# Designing a nanobody against a Clostridium HTH cro/C1-type domain-containing protein

Target sequence (possibly one domain of the protein): MLSAEKMKHLRLLHGISQVELGKEMGISKNLISMVENRKQNYTQEWHDKYINAIYKVAAEKKKEILKSNDIQEIEEKAEETKKNLEKETKK

Starting nanobody, numbered sequentially along its chain: DVQLVESGGGVVQPGGSLRLSCVASGYPVIFLETGWYRQAPGKEREKVAHIDLFGFISYADSAKGRFTISRDESKNTVYLQMNSLRPEDTAAYYCRAYQDLTDTDYWGQGTLVTVSS

Predicted complex (target, then binder):
């Protein structure tokens, strides 16, 4: 089980705000802040949910980046096809 | 929007057991404060068992040692295992969930438990 300080460092390492994490966990940023500042006790189960939520949010951010790249690749293929058709028409 | 549906109530003899289920939809139960309450005719609704937002469990004195609250993330369900049932356990049992982010309480419609010969 990570200390409250290490939990906070993990969240910050992944670039996740307390608001973003709170949205995933269904709790206010104030409650997250209380835990991170050692003002609220928690169980091993809750600690594990905090960690899993960080990785879930991080994975969703990565998924959106990959989705954006896929759309760009599709647009590039469509433009290449258009060029090839225009080239064949001139022949 | 969270919806709660209780089941598992019925008629049972003293000393018997029942397992109540509360199936949640719309939000994961592991992120909710959850509990079981009961109300007998002519009496006020009382807390029976509770899991708070940080995972700590508590029981009413009348339930300690006989009742166990638990939850199953894969089925999005909260349970109340009731053992060694007594006639005074006869009541309507209600599932409660509390979502901190929205400051909202959700209640089920209730399931009836009758303990009699």
């Amino acid at each position: 089980m990570l200390s409250a300080e290490k939990m906070k460092h993990l969240r910050l390492l992944h670039g996740i705000s307390q608001v973003e994490l709170g949205k995933e966990m269904g709790i206010s940023k104030n409650l997250i802040s209380m835990v991170e500042n050692r003002k609220q006790n928690y169980t091993q189960e809750w600690h594990d949910k905090y960690i899993n939520a960080i990785y879930k949010v991080a994975a969703e951010k990565k998924k959106e980046i990959l989705k954006s790249n896929d759309i760009q690749e599709i647009e590039e293929k469509a433009e290449e096809t258009k060029k090839n058709l225009e080239k064949e028409t001139k022949k | 929007d969270v919806q709660l549906v209780e089941s598992g109530g019925g008629v049972v003899q003293p000393g018997g057991s029942l397992r109540l289920s509360c199936v949640a939809s719309g939000y994961p139960v592991i992120f909710l404060e959850t509990g079981w309450y009961r109300q007998a005719p002519g009496k006020e609704r009382e807390k029976v068992a509770h899991i708070d937002l940080f995972g700590f469990i508590s029981y009413a004195d009348s339930a300690k040692g006989r009742f166990t609250i638990s939850r199953d993330e894969s089925k999005n369900t909260v349970y109340l295992q009731m053992n060694s049932l007594r006639p005074e356990d006869t009541a309507a049992y209600y599932c409660r969930a509390y979502q901190d982010l929205t400051d909202t309480d959700y209640w089920g419609q209730g399931t009836l438990v009758t303990v009699s010969s």

All structures and binding effects here are computed predictions, which only experiments could confirm.

1. What does changing the binder's F to M at position 31 do? Predicted affinity rises, and this design becomes the running best. In CDR1, F31 rests against target M25 and K49, while methionine touches only M25. The contacts alone do not explain the gain.

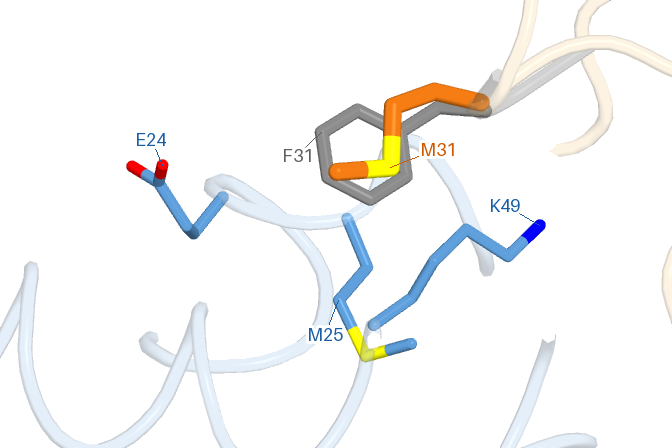
F to M at position 31 beside target E24, M25 and K49, with the old side chain gray, the new one orange and target residues blue. Throughout, dashed lines are the polar contacts of just the one model drawn; the description keeps to bonds found in a majority of the models.

2. How does F to H at position 54 fare? The modelled interface deteriorates sharply. In CDR2, F54 nestles among target L31, V35, Q40, Y42 and W46, and its backbone hydrogen-bonds to T43. The variant cannot be placed reliably on the target. Histidine is probably too small and polar for this largely hydrophobic pocket.

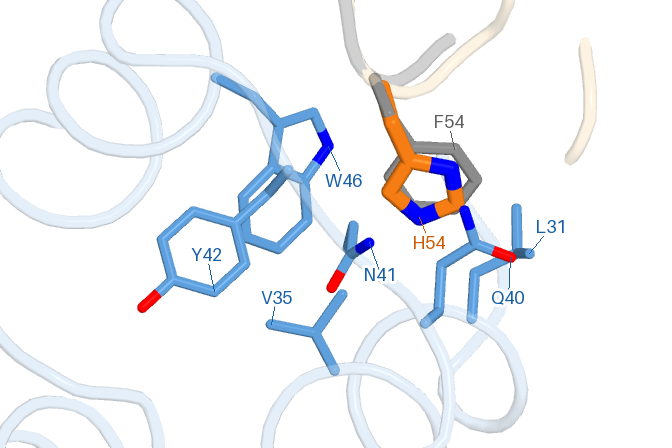
F to H at position 54 among target L31, V35, Q40, Y42 and W46.

3. What follows from G to E at position 55? Predicted affinity holds about level, so glycine stays. Glycine only grazes target T43 and E45, whereas glutamate lies against T43, E45, W46 and K49, forming a salt bridge with K49. Losses elsewhere may offset this, including the salt bridge from binder R71 to target E45 and the backbone hydrogen bond from binder L101 to target G26.

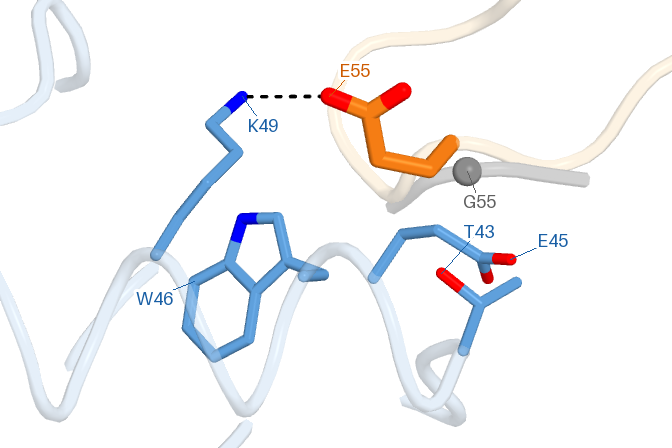
G to E at position 55 beside target T43, E45, W46 and K49.

4. What happens in CDR3 with D to L at position 100 and L to K at position 101? The pair is predicted to impair binding severely. D100 contacts target I27 and L31 and hydrogen-bonds to S28, while L101 lies on target G26 and I27. No dependable bound arrangement emerges for the variant. Losing a hydrogen-bonding side chain or putting charge beside I27 could each be responsible.

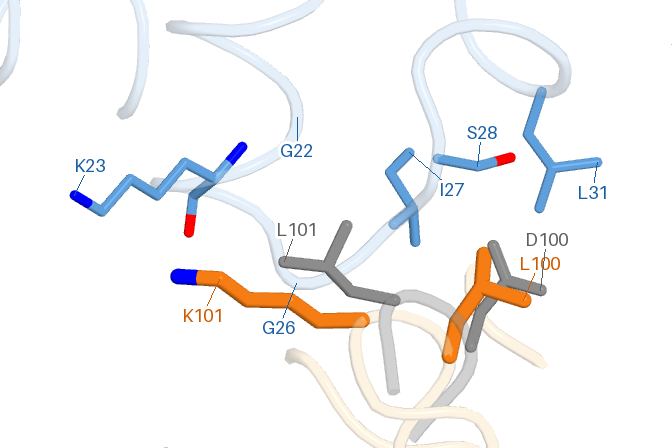
D to L at position 100 and L to K at position 101, overlaid on the earlier pose near target G26, I27, S28 and L31.

5. What about Y to N at position 27 with L to F at position 53? This design comes out far behind in the prediction. Binder Y27 brushes target M25 and G26, but asparagine makes no lasting contact. F53 keeps leucine's backbone hydrogen bond to target W46 and adds packing against I27 and L31. These contacts do not readily explain so large a drop.

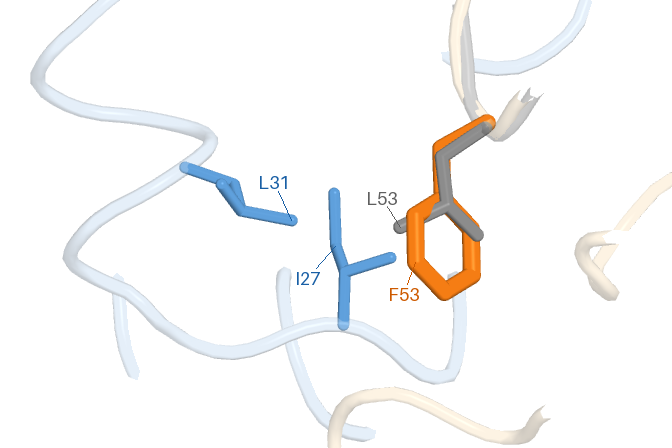
L to F at position 53 beside target I27 and L31.

6. How does L to F at position 53 do alongside F to N at position 56? Predicted affinity falls. F53 again reaches target I27 and L31. Binder F56 covers target N41, Y42 and T43, whereas asparagine offers just a hydrogen bond to the N41 backbone. Binder L101 also loses its backbone bond to target G26. Giving up aromatic packing may be costly, though neither change is tested alone.

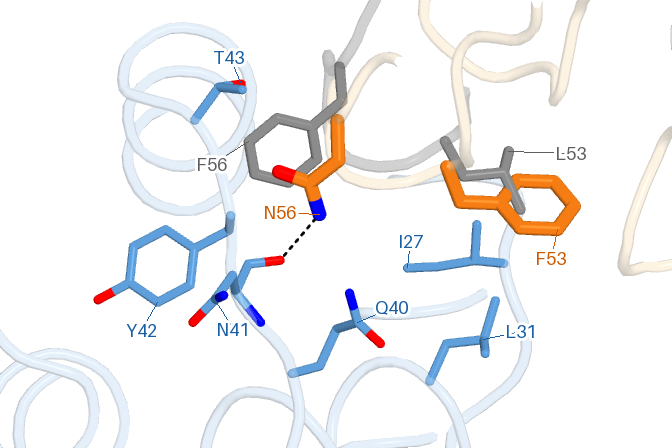
L to F at position 53 and F to N at position 56 near target I27, L31, N41, Y42 and T43.

7. What comes of Y to W at position 27, F to Y at position 56 and L to F at position 101? The modelled interface deteriorates. W27 settles on target G26, which tyrosine only skims. Y56 retains phenylalanine's packing and adds a hydrogen bond to the target's Y42 backbone, while F101 extends beyond target G26 and I27 to G22 and K23. The loss is unexplained, but it shows that added contacts need not raise predicted affinity.

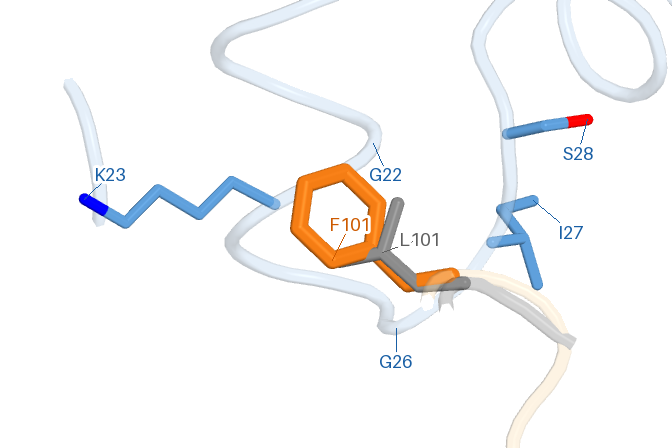
L to F at position 101 beside target G22, K23, G26, I27 and S28.

8. What if CDR2 takes L to E at position 53, F to L at position 54 and F to W at position 56? Predicted affinity falls steeply. The original residues hold the target around L31, Y42, T43 and W46, and the variant has no convincing placement. A charge near hydrophobic surface, a smaller pocket residue and a bulkier ring could all contribute.

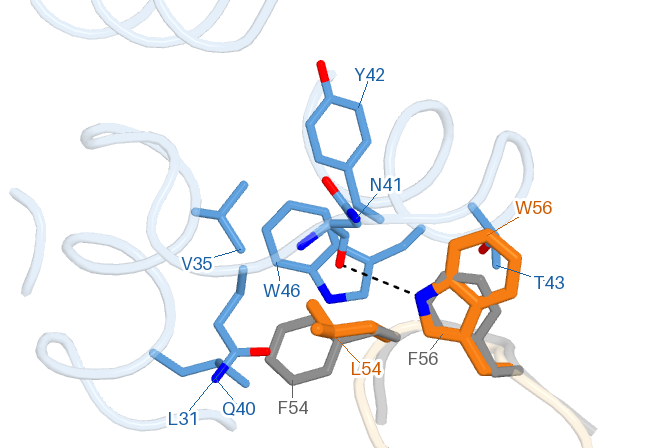
F to L at position 54 and F to W at position 56 near target L31, V35, N41, Y42, T43 and W46.

9. Where do Y to L at position 27, I to K at position 30 and L to M at position 53 lead? They are predicted to impair binding greatly. In the running best, the backbones of I30 and L53 hydrogen-bond to target K49 and W46, respectively. The variant's position is too uncertain to assign contacts. Repulsion between the new lysine and target K49 is one possible cause.

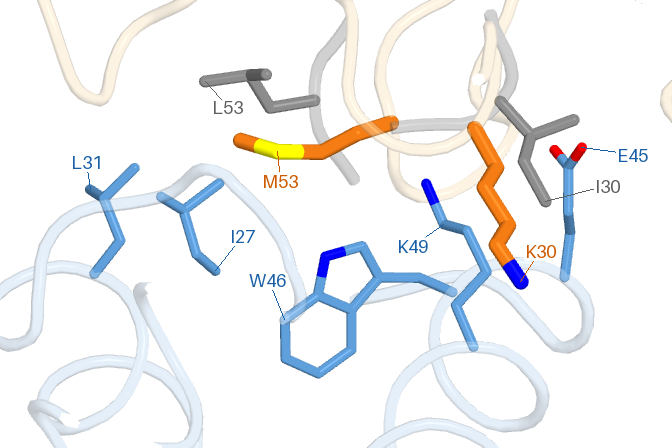
I to K at position 30 and L to M at position 53, overlaid on the earlier pose near target I27, L31, E45, W46 and K49.

10. What results from I to M at position 30, M to F at position 31 and G to D at position 55? The modelled interface improves, and all three enter the running best. M30 keeps the backbone bond to target K49, and the restored F31 touches K49 again. Unlike glycine, D55 presses against target T43, E45 and W46 and forms a salt bridge with K49. Together these may outweigh its like charge near E45 and a lost hydrogen bond from binder D100 to target S28.

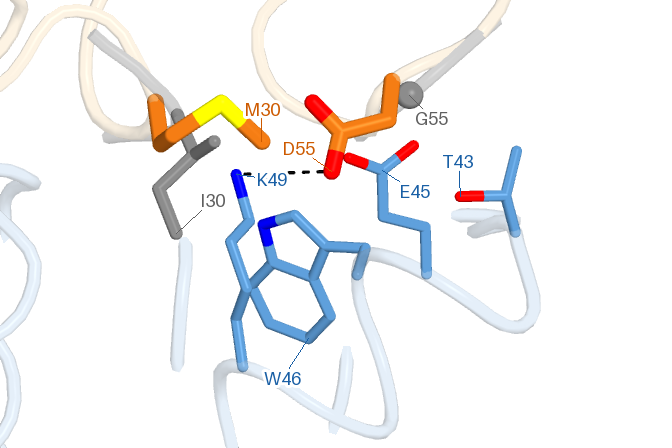
I to M at position 30 and G to D at position 55 beside target T43, E45, W46 and K49.

11. How do F to M at position 31 and D to Y at position 55 fare together? Predicted affinity rises sharply, making this the running best. M31 keeps contact with target M25 and trades K49 for G26. Y55 gives up the salt bridge but spreads across target T43, E45, W46 and K49. Binder E73 now pairs with K49 and binder L53 reaches target I27, while binder M30 and R71 lose their bonds to K49 and E45. A neutral ring may suit this mixed-charge surface, though the two changes share the credit.

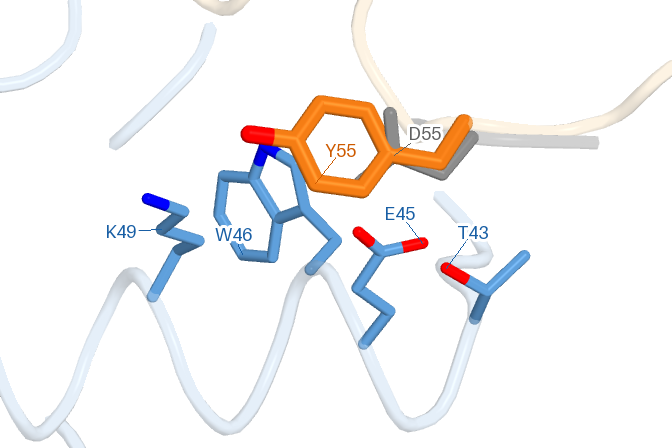
D to Y at position 55 beside target T43, E45, W46 and K49.

12. What is the effect of F to M at position 54? The variant comes out behind in the prediction. Methionine preserves the backbone bonds to target T43 and most pocket contacts, but misses V35. Although binder L53 gains contact with target L31, a flexible chain seems to fill the pocket less well than the phenyl ring.

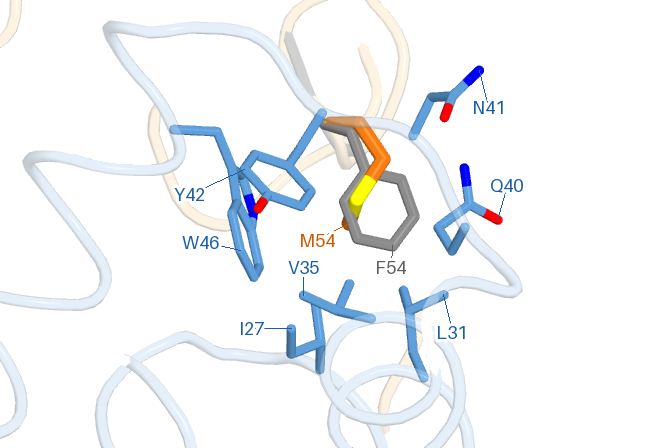
F to M at position 54 among target L31, V35, Q40, Y42 and W46.

13. What happens with M to I at position 30, D to E at position 100 and L to E at position 101? The combination is predicted to impair binding. I30 sits more closely against target K49 than methionine does. E100 adds a hydrogen bond to target S28 and shifts its packing from I27 to L31. E101 still touches target G26 and I27, where shielding a charge from water may carry a cost that leucine avoids.

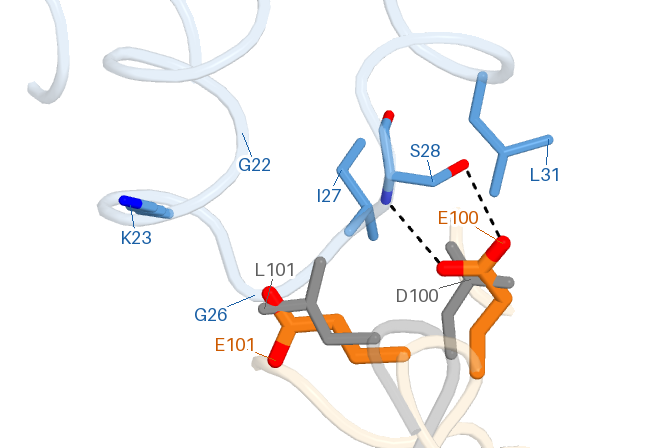
D to E at position 100 and L to E at position 101 near target G26, I27, S28 and L31.

14. What do Y to R at position 55 and D to N at position 100 bring? Predicted affinity falls a long way. In the running best, Y55 covers the patch around target K49, and D100 hydrogen-bonds to the target's S28 backbone. The variant yields no trustworthy complex. Arginine may repel K49, and neutral asparagine may accept the hydrogen bond less well.

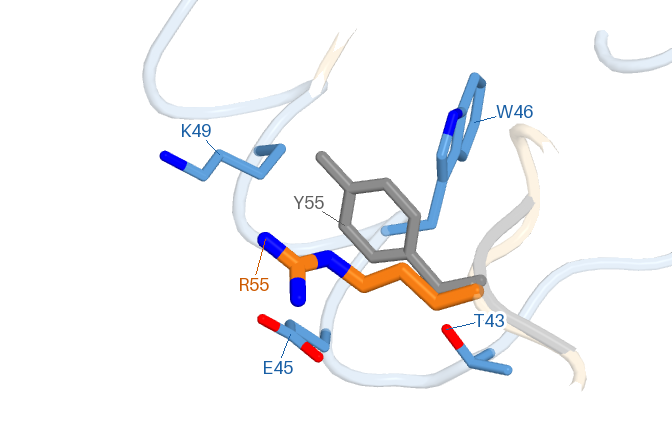
Y to R at position 55, overlaid on the earlier pose beside target T43, E45, W46 and K49.

15. How about L to F at position 53 with L to P at position 101? The modelled interface deteriorates greatly. F53 adds target L31 to leucine's contacts, P101 still meets target G26 and I27, and binder D100 moves from target I27 to L31. Proline may constrain CDR3 awkwardly, or the larger ring may crowd its neighbours; the contacts do not settle it.

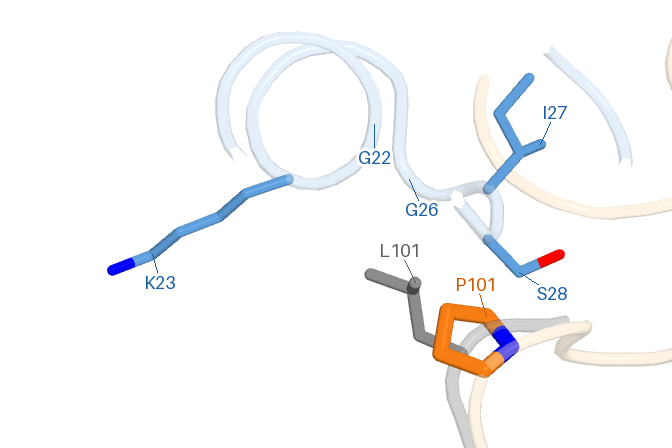
L to P at position 101 beside target G22, K23, G26, I27 and S28.

16. What does F to L at position 54 do by itself? It is predicted to impair binding. Leucine still touches target L31, V35, Q40 and W46, but loses Y42 and the backbone-to-backbone hydrogen bond with T43. Hydrophobicity alone appears insufficient, and the flat ring may also help align the two backbones.

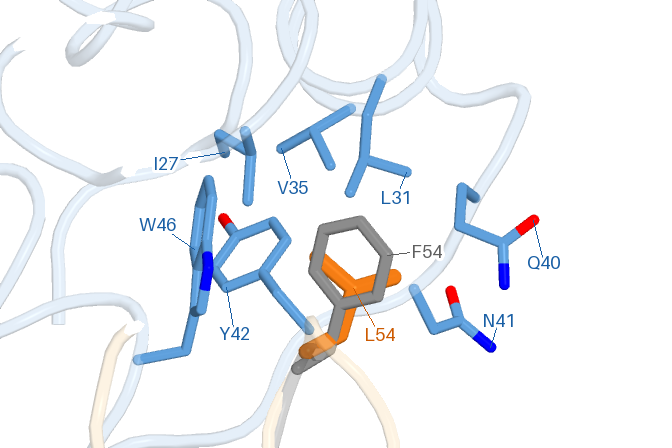
F to L at position 54 among target L31, V35, Q40, Y42 and W46.

The overall best is the design from trial 11, far ahead of the start in the prediction. It carries I to M at position 30, F to M at position 31 and G to Y at position 55.

Final nanobody: DVQLVESGGGVVQPGGSLRLSCVASGYPVMMLETGWYRQAPGKEREKVAHIDLFYFISYADSAKGRFTISRDESKNTVYLQMNSLRPEDTAAYYCRAYQDLTDTDYWGQGTLVTVSS

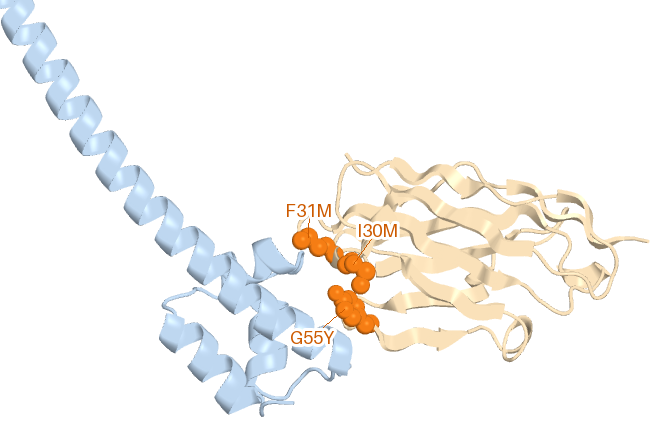
The final complex, with the target pale blue, the binder pale orange and side chains that differ from the start as orange spheres.

The predictions favor a binder centred on an aromatic stretch of CDR2. F54 fills the pocket formed by target L31, V35, Q40, Y42 and W46, and has the clearest support, since histidine, methionine and leucine each do worse as single changes. Y55 covers target T43, E45, W46 and K49, and F56 lies along target N41 to T43.

Around this core, they favor methionine at binder position 31 against target M25, leucines at 53 and 101 beside target I27, and aspartate at 100 to hydrogen-bond with the target's S28 backbone. The binder's framework E73 adds a salt bridge to target K49.

The warnings are more tentative because they come from combined changes. The predictions argue against positive charge at binder positions 30 and 55, phenylalanine at 53, a small polar residue at 56, and charge or proline at 101.